The target is an Rrf2 family transcriptional regulator from Chloroflexota.

Target sequence: MEITRQADYAIRAILFLSEKEGNGRSPTNVIAREKHIPPSFLAKIISQLSVAGLVQTSRGARGGVTLARPSNQINLLEVIEAIDGPIQINECALDHESCPFGKDCAVAPLWSDLQGEMVSRLRGTSFASLVHSNGKSASSN

Starting nanobody, numbered sequentially along its chain: QLQLVESGGGLVQAGGSMRLSCAASRNIADDMMGWHRQAPGKQRELVAKIFVGTADYADSVKGRFTISRDNTKNTVYLQMNSLKVEDTAVYYCAALDLRKSAAYWGQGTQVTVSS

Computed backbone of the complex, before any changes:
């Protein structure tokens, strides 16, 4: 399993917006430049994040992007799923009965356990916590 | 290409109920579907979304609104109960086509809640 390039760009975009929380809207070209995201990908990604309720957009000369919710209420799982859909280790992880290796596959319980652990960790990781762990002390100003 | 058409909006008294429908031009079982609303002078906000049987709601509507879908009819619903004047807005259906990385919006339906 590998998260896509588009999901990685979405994570970078939300991380940037989380770093700037409370400081107004961020123009899309600033997000693209600062987080090294191709502008064509970023425009599409912002549209997807907006439908998923993770960002809000405004048009015009003072337009830009903001988080739709506080960064402590946005988790890594929902950002990835807005771009890539449900995360799966493999076909057997969500439905043992549909496993190509049969109903009694000895490995299927392991995949299910790993799937659950991965999802739980991603859901439990807020963008506020990511900014804090990477963040500078208040004295860095 | 995905077309979304909302219906069911209108005028309702506070405390009343209303159901919105969003008809999709193709099967939507694998899409993330959502309802957004835009009140006068406000930014458009997500109200509810549904993906693979999991539904999420804005705090302001939890316990009052229910999103559901009928994949045999390619239709998403928003059941709105205990309506408040603050729920007055244009309601938009939206979809994420995850295979094409594309977002689609309906034209909106007006919901007006009178006191």
């Amino acid at each position: 399993m590998e998260i896509t390039r588009q999901a990685d760009y979405a994570i970078r975009a939300i991380l940037f917006l989380s770093e700037k929380e409370g400081n107004g809207r961020s123009p899309t070209n600033v997000i693209a430049r600062e987080k090294h995201i191709p502008p064509s990908f970023l425009a599409k990604i912002i549209s997807q994040l907006s439908v998923a309720g993770l960002v809000q957009t405004s048009r015009g000369a003072r337009g830009g992007v903001t988080l739709a919710r506080p960064s402590n209420q946005i988790n890594l799982l929902e950002v990835i799923e807005a771009i890539d859909g449900p995360i799966q280790i493999n076909e057997c992880a969500l439905d043992h009965e549909s496993c190509p290796f049969g109903k009694d596959c000895a490995v299927a319980p392991l995949w299910s356990d790993l799937q659950g652990e991965m999802v739980s960790r991603l859901r439990g990781t807020s963008f506020a916590s990511l900014v804090h762990s990477n963040g500078k002390s208040a004295s860095s100003n | 290409q995905l077309q979304l058409v909302e219906s069911g909006g209108g005028l309702v008294q506070a405390g009343g109920s209303m159901r919105l429908s969003c008809a999709a031009s193709r099967n939507i079982a694998d899409d993330m579907m959502g309802w957004h609303r835009q009140a006068p002078g406000k930014q458009r906000e997500l109200v509810a979304k549904i993906f693979v049987g999991t539904a999420d709601y804005a705090d302001s509507v939890k316990g009052r609104f229910t999103i559901s879908r009928d994949n045999t009819k390619n239709t998403v619903y928003l059941q709105m109960n205990s309506l408040k004047v603050e729920d007055t807005a244009v309601y938009y259906c939206a979809a994420l086509d995850l295979r094409k990385s594309a977002a689609y919006w309906g034209q909106g339906t007006q919901v007006t809640v009178s006191s």

Every structure and outcome here is computed by prediction, and none is measured in a lab.

The first step changes the binder's leucine 98 to histidine, in CDR3. The predicted outcome for binding is a large improvement. Leucine rests against target Ile83, whereas histidine lies against target Asp84 and Gly85, and binder Ser101 eases away from target Lys44. A polar ring plausibly suits this acidic end of a helix better than a hydrocarbon does. His98 is carried forward.

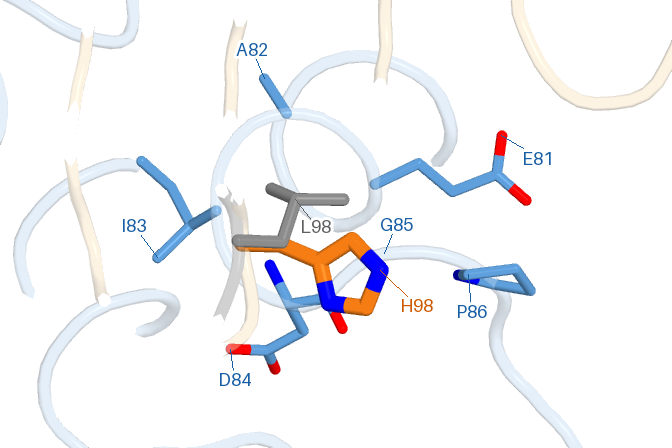
Leucine 98 (gray) to histidine (orange), with target residues Glu81 through Pro86 in blue. In every panel, a dashed line is a polar contact in that particular model; the text follows the consensus of the predictions, so the two can differ.

Against the target, a form with two CDR3 mutations, alanine 95 to threonine and leucine 96 to glutamine, is predicted to perform far worse than the best design so far. Ala95 only grazes target Val51, but Leu96 nestles among target Gln48, Val51, Ala52 and Ala82. The variant cannot be placed reliably. A polar amide on that largely nonpolar patch may be responsible, though neither mutation is tested alone.

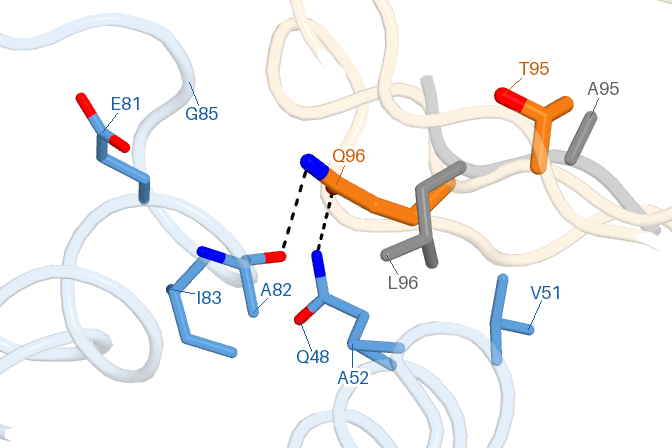
Alanine 95 to threonine and leucine 96 to glutamine, near target Gln48, Val51, Ala52 and Ala82.

Bearing the mutation histidine 98 to threonine, the binder is expected to bind much less strongly. Histidine's fit against target Asp84 and Gly85 gives way to an uncertain pose. Threonine is also polar, but short and branched, which suggests that the ring's reach or shape matters here.

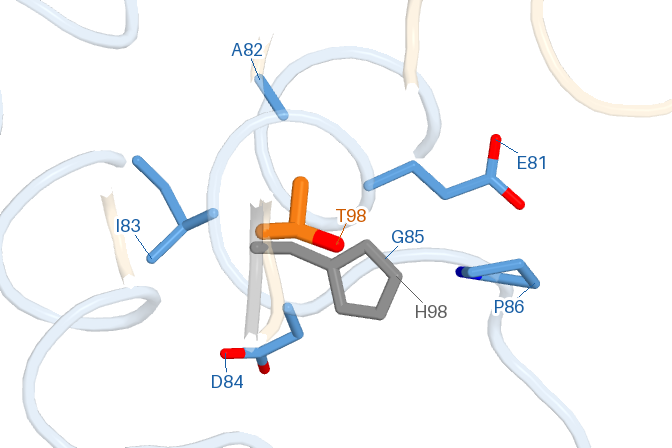
Histidine 98 to threonine, beside target Ile83, Asp84 and Gly85.

The next step changes leucine 96 to arginine and histidine 98 to leucine. Predicted binding declines steeply, and no dependable pose emerges. Arginine brings a charge to the nonpolar patch around target Val51 and Ala82, while leucine undoes the first step's gain beside target Asp84. Both could contribute.

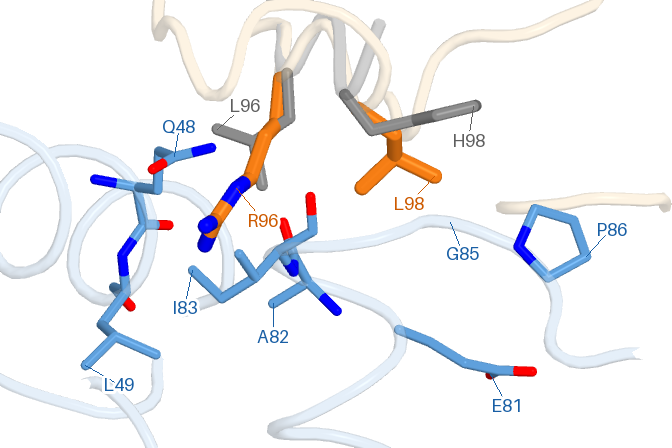
Leucine 96 to arginine and histidine 98 to leucine, overlaid on the earlier pose near target Gln48, Ala82 and Ile83.

A form combining phenylalanine 51 to lysine in CDR2 with alanine 103 to threonine in CDR3 performs far worse in prediction than the best design so far. Phe51 lies across target Glu81, Gly85 and Pro86, whereas lysine only brushes Glu81, despite their opposite charges. Thr103 actually adds contact: where alanine skims target Ser47 and Val51, it hydrogen bonds to Ser47 and presses on Gln48 and Val51. Lost packing at position 51 may outweigh this, but the two effects cannot be separated.

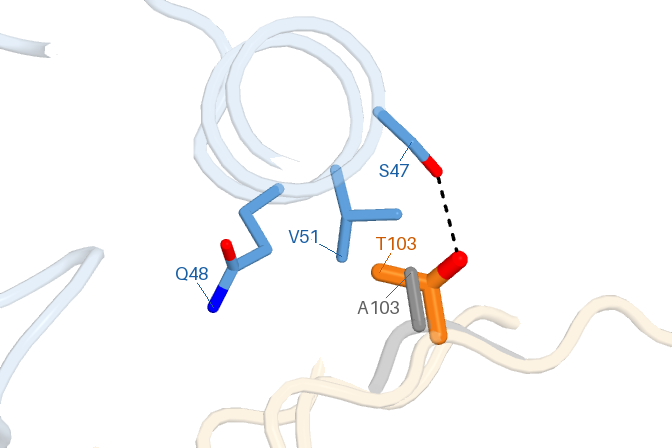
Alanine 103 to threonine, with target Ser47, Gln48 and Val51.

With lysine 49 mutated to tyrosine in CDR2, the binder's modelled binding is far weaker. Although Lys49 sits near the like charge of target Arg69, it forms a salt bridge with target Glu78 and a hydrogen bond to the backbone of target Ala52. The variant finds no convincing placement, perhaps because a bulky, neutral ring cannot reproduce those links.

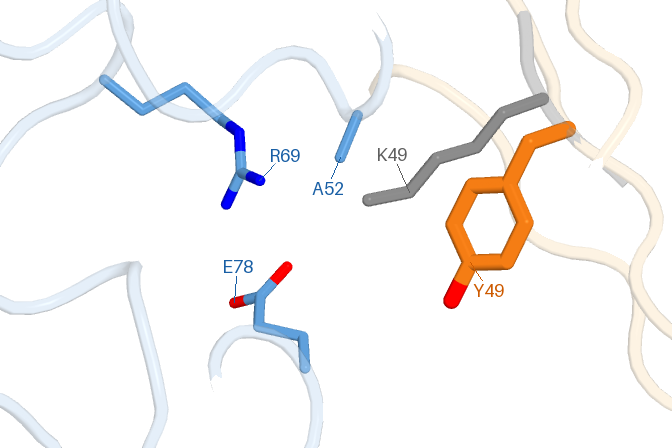
Lysine 49 to tyrosine, among target Ala52, Arg69 and Glu78.

Two mutations are made in CDR3: alanine 95 to isoleucine and alanine 103 to asparagine. The computed result is a large decline in binding. Both alanines lightly touch target Val51, and Ala103 also reaches target Ser47. Larger side chains may crowd this area or reshape the loop, but the variant's pose is too uncertain to tell.

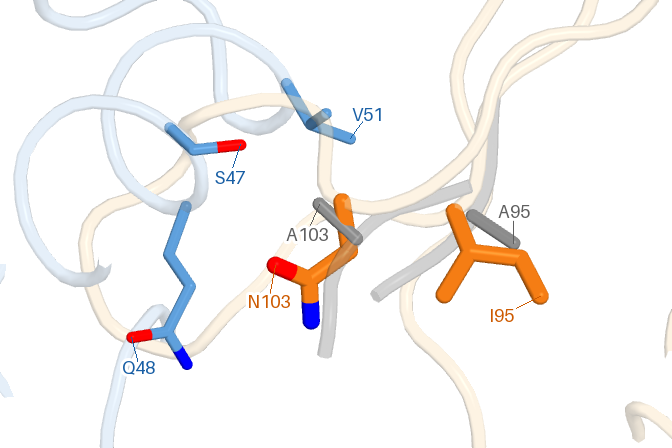
Alanine 95 to isoleucine and alanine 103 to asparagine, overlaid on the earlier pose by target Ser47, Gln48 and Val51.

The form carrying lysine 49 to leucine and histidine 98 to asparagine is predicted to fall far behind the best design so far. It has no trustworthy pose from which to read contacts. Leucine cannot make lysine's salt bridge to target Glu78, and asparagine offers less surface than histidine to target Asp84 and Gly85, so either could be costly.

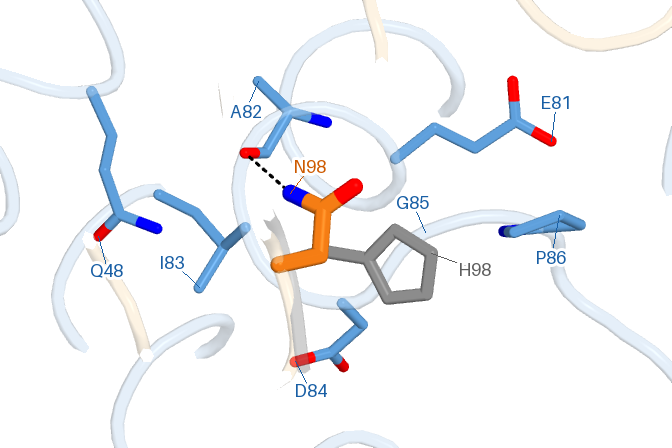
Histidine 98 to asparagine, near target Ile83, Asp84 and Gly85.

Bearing phenylalanine 51 to arginine, the binder is expected to bind with about the same strength. Arginine keeps the packing against target Glu81 and Pro86, gives up Gly85, and adds a hydrogen bond to the Glu81 backbone. Meanwhile, binder Lys49 loses its salt bridge to target Glu78. The gain and losses appear to cancel, and the mutation is not kept.

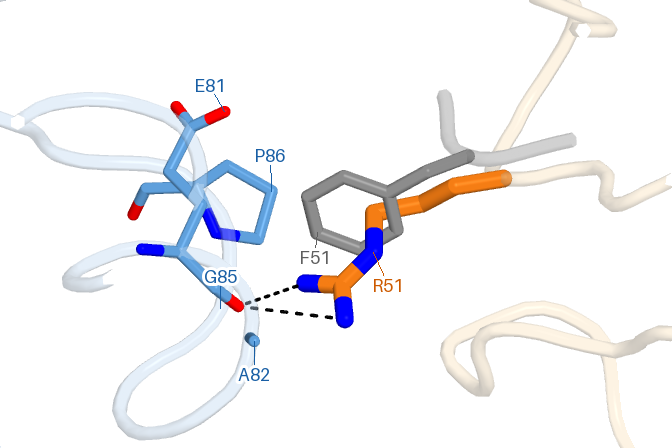
Phenylalanine 51 to arginine, with target Glu81, Gly85 and Pro86.

In CDR1, a step changes methionine 32 to serine. The predicted outcome is a decline. Methionine leans on target Ala52, while the short serine makes no lasting contact. Binder Lys49 also loses its bonds to target Ala52 and Glu78, although His98 gains a hydrogen bond to the backbone of target Ile83. Methionine may therefore both fill space and help hold Lys49 in position.

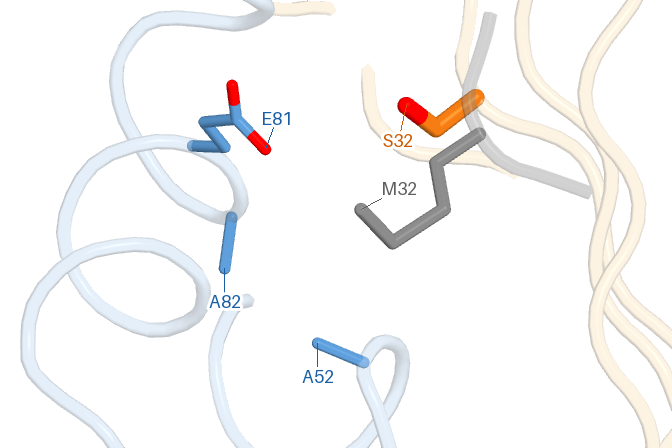
Methionine 32 to serine, near target Ala52, Glu81 and Ala82.

Against the target, the form pairing lysine 49 to tyrosine with serine 101 to histidine is computed to do worse than the best design so far. Tyr49 has no stable contact to replace lysine's bonds. In CDR3, however, where serine scarcely reaches target Lys44 and Gln48, His101 settles against target Gln6 and Ile83 and hydrogen bonds to the Ile83 backbone. The drop is smaller than with Tyr49 alone, suggesting that His101 partly compensates. The pair is set aside.

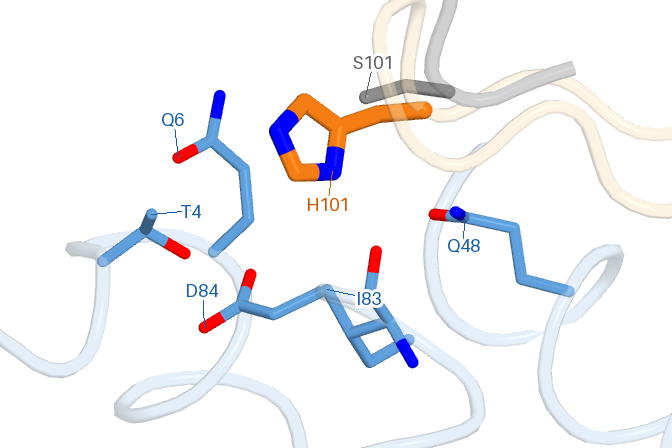
Serine 101 to histidine, with target Gln6, Ile83 and Asp84.

Carrying phenylalanine 51 to leucine, the binder is predicted to bind more strongly. Leucine stays against target Glu81 and Pro86 but no longer covers Gly85. The contacts alone do not explain the gain, though a smaller nonpolar side chain may fit more comfortably. Leu51 joins His98 in the best design so far.

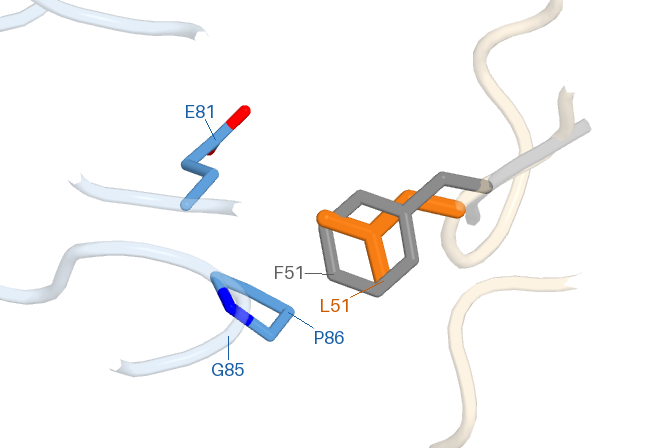
Phenylalanine 51 to leucine, beside target Glu81, Gly85 and Pro86.

The next step changes leucine 96 to isoleucine and serine 101 to arginine. Modelled binding improves. Isoleucine preserves leucine's contacts with target Gln48, Val51 and Ala82. Arginine replaces serine's glancing contacts by lying against target Gln6, hydrogen bonding to the Ile83 backbone and forming a salt bridge with Asp84. These new links offer a plausible explanation, but neither mutation is isolated. Both are carried forward.

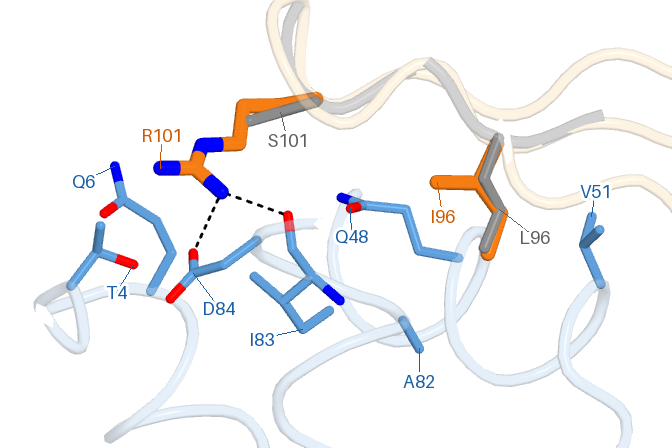
Leucine 96 to isoleucine and serine 101 to arginine, with target Gln6, Val51, Ala82, Ile83 and Asp84.

The valine 52 to threonine form, altered in CDR2, is predicted to perform on a par with the best design so far. Both side chains rest on target Pro86, and their similar branched shapes probably make the added hydroxyl easy to tolerate. Val52 stays.

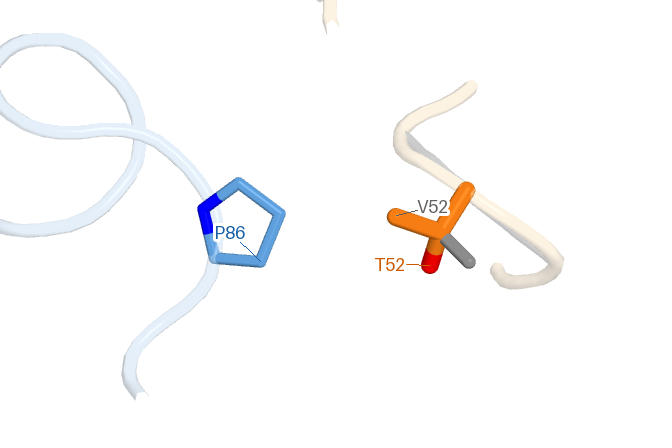
Valine 52 to threonine, next to target Pro86.

Bearing alanine 102 to threonine in CDR3, the binder has essentially unchanged predicted affinity. Alanine only skirts target Gln48 and threonine makes no consistent contact, so this position seems peripheral. Ala102 is retained.

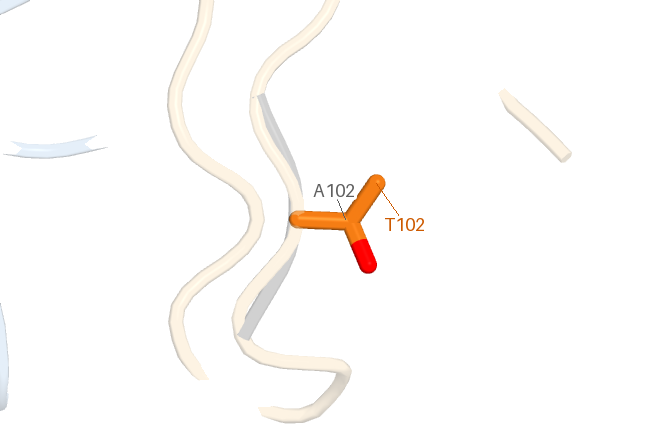
Alanine 102 to threonine, with no target residue close enough to show.

The best design overall combines phenylalanine 51 to leucine, leucine 96 to isoleucine, leucine 98 to histidine and serine 101 to arginine. Its predicted binding is far better than that of the starting nanobody, and its interface is modelled with confidence.

Final sequence: QLQLVESGGGLVQAGGSMRLSCAASRNIADDMMGWHRQAPGKQRELVAKILVGTADYADSVKGRFTISRDNTKNTVYLQMNSLKVEDTAVYYCAAIDHRKRAAYWGQGTQVTVSS

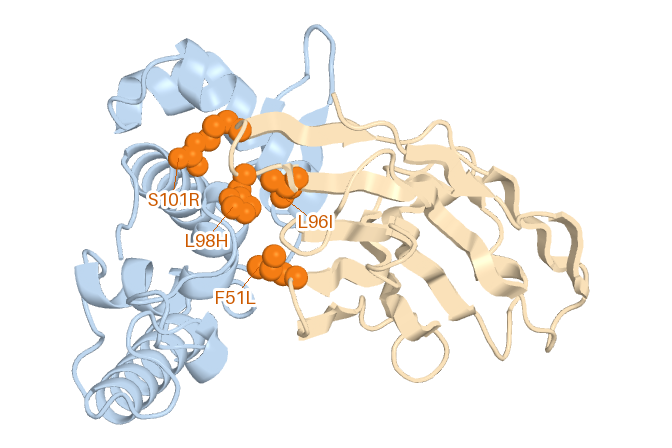
The final complex, with the target pale blue, the binder pale orange and the mutated side chains as orange spheres.

The predictions favor a binder that covers the target's nonpolar patch at Val51, Ala52 and Ala82 and surrounds it with polar links. On the binder, that means methionine at 32 and leucine or isoleucine at 96, supported by Ala94, Trp105 and His36, which all meet target Val51. They favor lysine at 49 to reach target Glu78 and the Ala52 backbone, histidine at 98 beside target Asp84 and Gly85, and leucine at 51 against target Glu81 and Pro86. At 101, a larger hydrogen bond donor such as arginine appears suited to the target's Ile83 backbone and Asp84, although that evidence comes from paired mutations.

The predictions disfavor replacing binder Lys49 with a neutral residue, shortening Met32 to serine, or putting leucine or threonine at 98. Pairs that place a polar or charged residue at 96, put lysine at 51, or enlarge Ala95 or Ala103 also fare poorly, while threonine at 52 or 102 is tolerated without any predicted benefit.